Client: The target is a Zn(2)-C6 fungal-type domain-containing protein from Clonostachys: MSSAAQGEALVIRRRPHYKSRTGCQRCRARRVKCDEQHPSCINCLKRGVKCDYIQQAADQQTPEHQELALEKPPYLDLEMFHHFCALTAYTLSTETPVRDMWRIHVPQLALGADYIMDGICAFAALHKAHQEPDRRESLLYHATRYHTSSLEKGLPLVSLITPENGSSMYIFSLLTLFFNLARPRRLDDSIMLGSGLLPGPVQLLRGTHLIRESHHALDRSPVALVFQSTERIFSYWKTHTPIEHPALSELHSRIVSLDDKDKERERVLLGAIHTLSRSYTFRDDIYNIEDKFRGYYTWLYEVGEDYLNLLSEANNEAMCILVFFAPLIRDLEAESWWVEGWSFYICEEVYSLLGEDFRPWIAWPIEQIGWVPPAQTEE

The starting design is a 67-residue minibinder: MKELEFEVKVRGKVFKFKLALQIPEALLGLIAEHIESKLPDPDAKDYKDIWKKAEEIVEKLKEAEKQ

How does it sit?

Consultant: All structures and outcomes here are computed, not measured. The binder's first helix lies across a largely helical surface. Its Leu30 nestles among target Leu155, Phe172, Thr176 and Leu204. Its Glu33 hydrogen-bonds to target His147 and Asn180 and forms a salt bridge with Arg183, while binder Lys38 pairs with target Glu152.

Client: What does H34L do, in that first helix?

Consultant: It ranks about the same, so histidine stays. Both side chains rest against target Leu151, Glu152 and Leu155. Although the pose shifts, leucine seems to cover this partly hydrophobic patch comparably well.

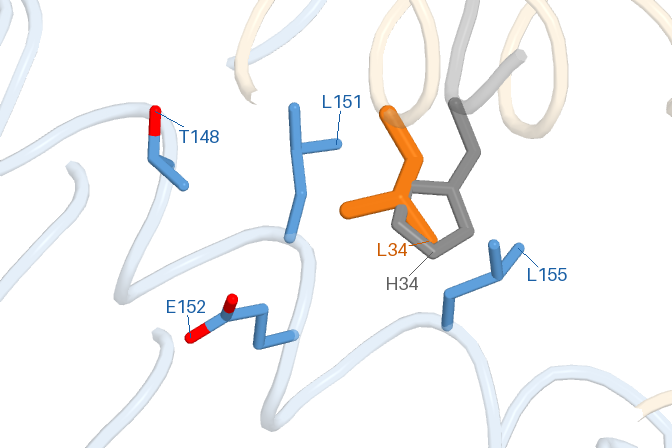
H34L near target Leu151, Glu152 and Leu155, with the old side chain gray, the new one orange and target residues blue. In every panel, a dashed line is a polar contact in that particular model; the text follows the consensus of the predictions, so the two can differ.

Client: And Q67K, at the binder's C-terminus?

Consultant: The ranking is essentially unchanged, and the swap is left out. Neither glutamine nor lysine keeps contact with the target, so the added charge has no evident partner.

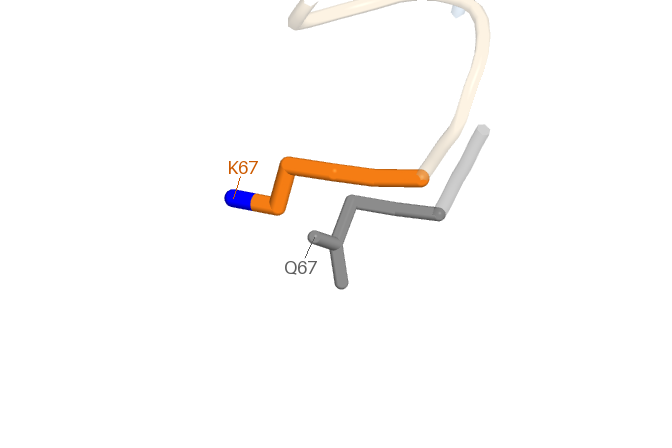
Q67K, with no target residue close enough to draw.

Client: What about P40I, in the loop after the first helix?

Consultant: This also ranks level, so the start remains the working design. Isoleucine reaches target Arg186, which proline does not, and in the shifted pose binder Asp43 forms a salt bridge with target Arg145. However, binder Ala26 loses its backbone hydrogen bond to target Gly207. Gains and losses may cancel.

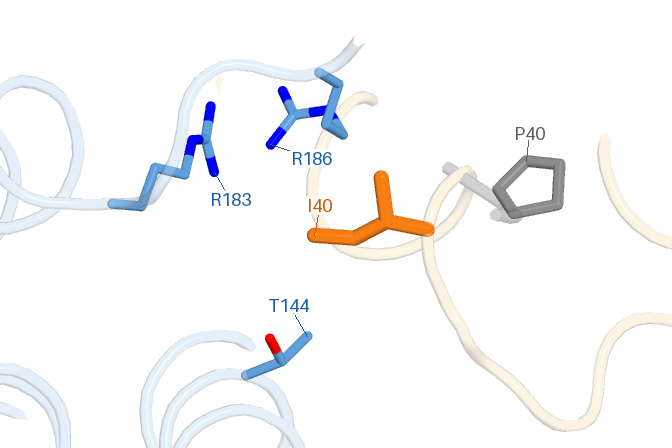
P40I near target Thr144, Arg183 and Arg186, with the old binder laid onto the new pose.

Client: How does D41K fare, one residue along?

Consultant: It ranks far better and becomes the working design. Aspartate has no lasting target contact, and lysine only grazes target Arg186, but the binder resettles. Its Ala20 now meets target Ser159 and Leu160, with a backbone hydrogen bond to the serine, and its Arg11 no longer sits near the like-charged target Arg186. Contacts with target Gly207 and Leu210 are given up by binder Ala26 and Pro24. The benefit probably comes through the new pose.

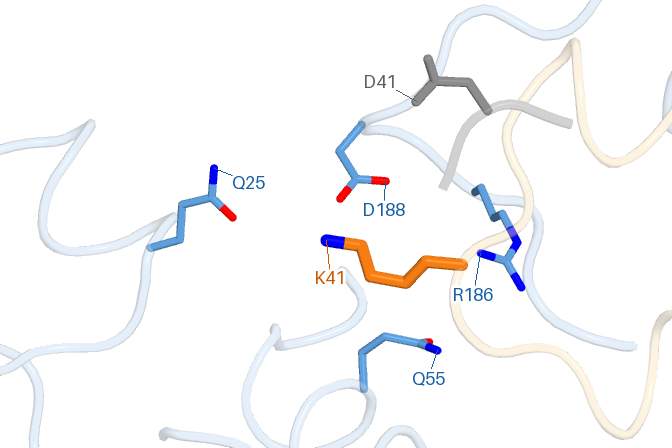
D41K near target Arg186 and Asp188, with the old binder laid onto the new pose.

Client: What happens with L30R, in the first helix?

Consultant: That swap is expected to reduce affinity sharply and is dropped. Leucine fills a pocket lined by target Leu155, Val158, Phe172, Thr176 and Leu204. With arginine, no reliable pose emerges, plausibly because burying a long, charged side chain in such an oily site is costly.

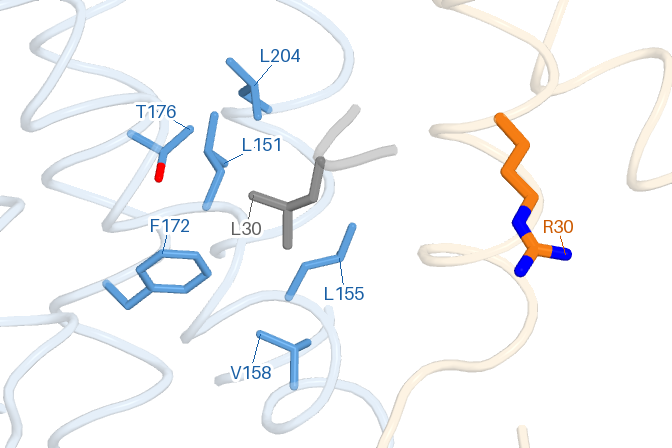
L30R laid onto the earlier pose, among target Leu155, Val158, Phe172, Thr176 and Leu204.

Client: And its neighbour, I31M?

Consultant: It ranks worse, so isoleucine stays. Either residue touches target Leu155. Elsewhere, binder Gln22 loses a hydrogen bond to target His215, while binder Trp51 gains contact with target Leu197. The contacts offer no clear explanation.

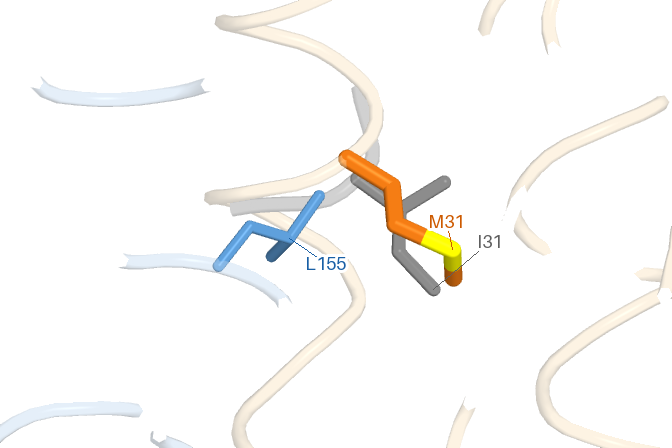
I31M beside target Leu155.

Client: What of A20R, in the loop before the first helix?

Consultant: Reduced affinity is predicted, and alanine is retained. Arginine keeps the backbone hydrogen bond to target Ser159 and the contact with Leu160. But binder Gln22 trades target His215 for those two residues, and binder Ile31 leaves target Leu155. The larger side chain may disturb its surroundings.

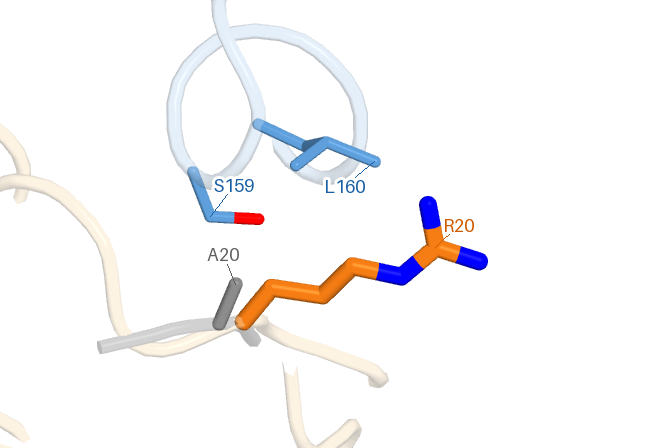
A20R beside target Ser159 and Leu160.

Client: How about F17I, on the second strand?

Consultant: This trial ranks worse and is set aside. Phenylalanine lies against target Leu155, which isoleucine hardly reaches, and binder Gln22 loses hydrogen bonds to target Ile161 and His215. A shorter, branched side chain seems less able to span the gap.

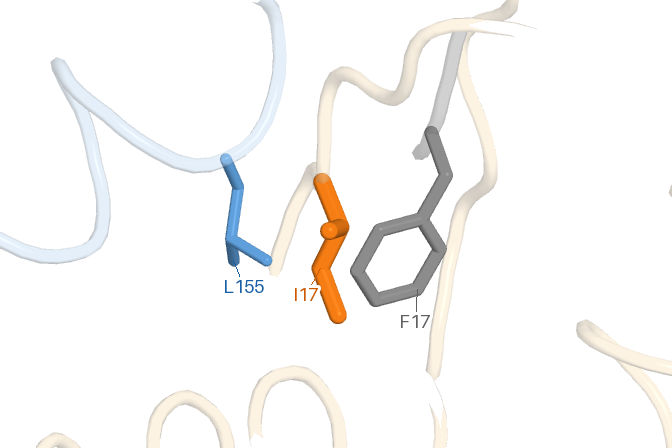
F17I beside target Leu155.

Client: What does W51Q do, in the second helix?

Consultant: It ranks far worse, so tryptophan stays. The broad ring covers target Pro199, Gly200 and Gln203, whereas glutamine finds no stable contact. The pose shifts, and binder Ala20 parts from target Ser159 and Leu160. The ring probably helps hold the binder's orientation.

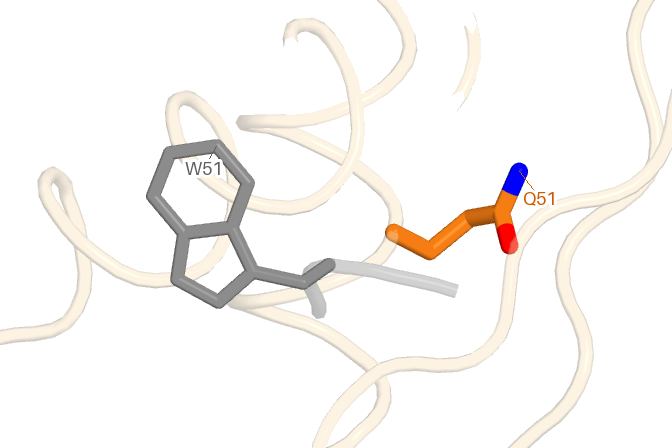
W51Q with the old binder laid onto the new pose and no target residue close enough to draw.

Client: And E33Q, back in the first helix?

Consultant: It is expected to reduce affinity and is not kept. Glutamine still hydrogen-bonds to target Asn180, but lacks glutamate's salt bridge to target Arg183 and hydrogen bond to His147. Since the two side chains are similar in size, the negative charge is likely what matters.

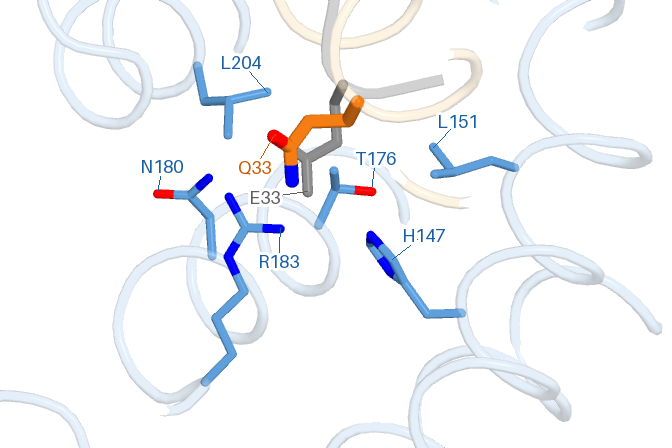
E33Q among target His147, Leu151, Asn180 and Arg183.

Client: Where does L19Y, on the second strand, come out?

Consultant: Worse than the working design, which keeps leucine. Leucine only brushes target Leu155 and Ser159. Tyrosine presses more fully on Leu155, but binder Ile31 loses that same partner, and binder Gln22 loses its bond to target His215. The bulky ring may crowd the patch.

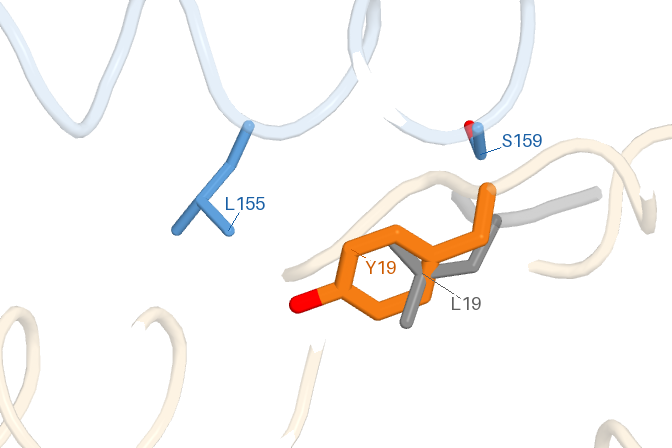
L19Y beside target Leu155 and Ser159.

Client: What about F17Y, on the same strand?

Consultant: It ranks better and joins D41K in the working design. Tyrosine preserves phenylalanine's contact with target Leu155, and binder His34 gains a hydrogen bond to target Glu152. Taken with F17I, this suggests an aromatic ring suits the position, though the hydroxyl has no evident target partner.

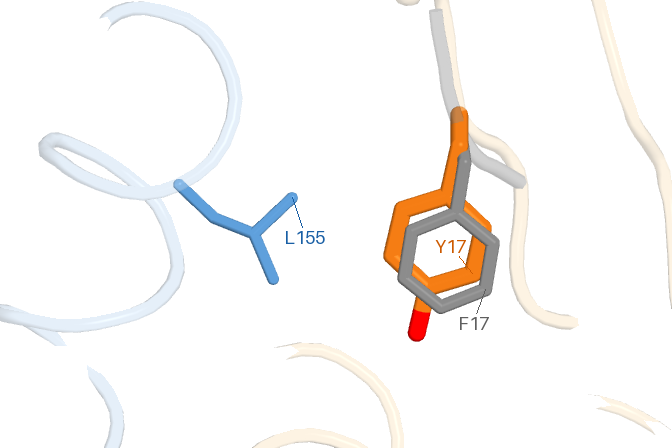
F17Y beside target Leu155.

Client: How does L28Q fare, in the first helix?

Consultant: A large drop in affinity is predicted, so leucine remains. It rests on target Gln203, which glutamine only skims. The pose shifts, and binder Tyr47 loses contact with target Gly196. Leucine's nonpolar bulk may brace this side of the interface.

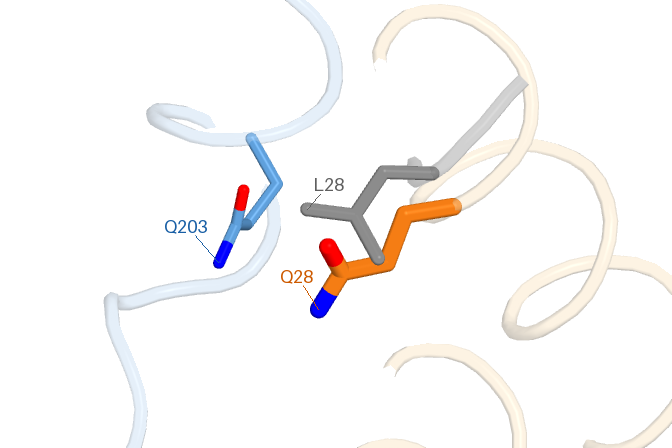
L28Q beside target Gln203.

Client: And L19D, returning to the second strand?

Consultant: It ranks far worse and is discarded. Leucine lightly touches target Leu155, Pro156 and Ser159, while the aspartate variant cannot be placed with confidence. Aspartate puts charge by a nonpolar patch and is a poor strand former. With tyrosine also ranking worse, a medium-sized hydrophobic residue seems preferred.

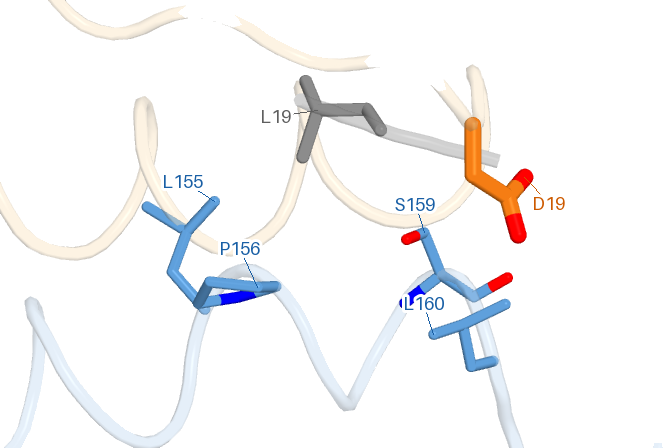
L19D laid onto the earlier pose, near target Leu155, Pro156, Ser159 and Leu160.

Client: What does L21P do, in the loop after that strand?

Consultant: It is expected to enhance affinity and is carried forward. Neither leucine nor proline holds a target contact, but the adjacent binder Gln22 now settles against target Leu160. Proline restricts the backbone and may steady the loop in a useful shape.

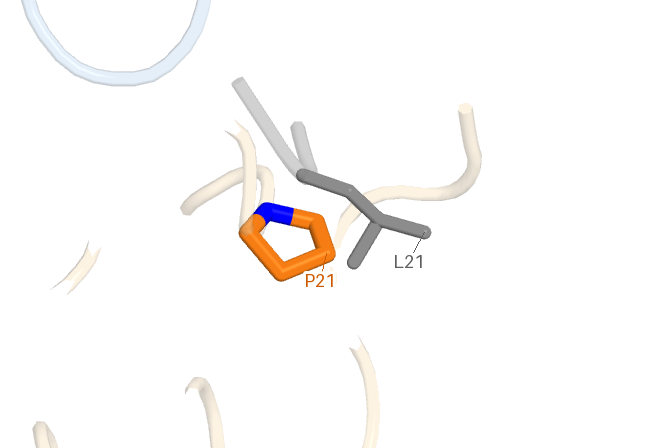
L21P, with no target residue close enough to draw.

Client: Which design ranks best overall?

Consultant: D41K/F17Y/L21P, which ranks far better than the start and has a confidently predicted interface: MKELEFEVKVRGKVFKYKLAPQIPEALLGLIAEHIESKLPKPDAKDYKDIWKKAEEIVEKLKEAEKQ

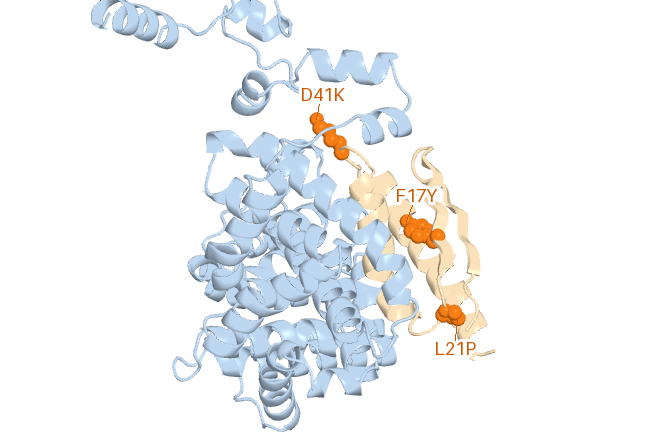
The final complex, with the target pale blue, the binder pale orange and the side chains of D41K/F17Y/L21P as orange spheres.

Client: So what does this target want from a binder?

Consultant: The predictions favor hydrophobic anchors on the binder: Leu30 in the pocket around target Phe172, Leu28 against target Gln203, and Trp51 over target Pro199 and Gly200. Around target Leu155, they prefer an aromatic residue at binder position 17, with tyrosine the best tried, plus leucine at 19 and isoleucine at 31. Binder position 33 does better with a negative charge facing target Arg183. In the binder's loops, they favor small Ala20, rigid Pro21 and lysine over aspartate at 41, the latter two probably acting indirectly.

They argue against arginine at binder position 30, aspartate at 19, glutamine in place of the anchors or Glu33, and extra bulk at 19 or 20.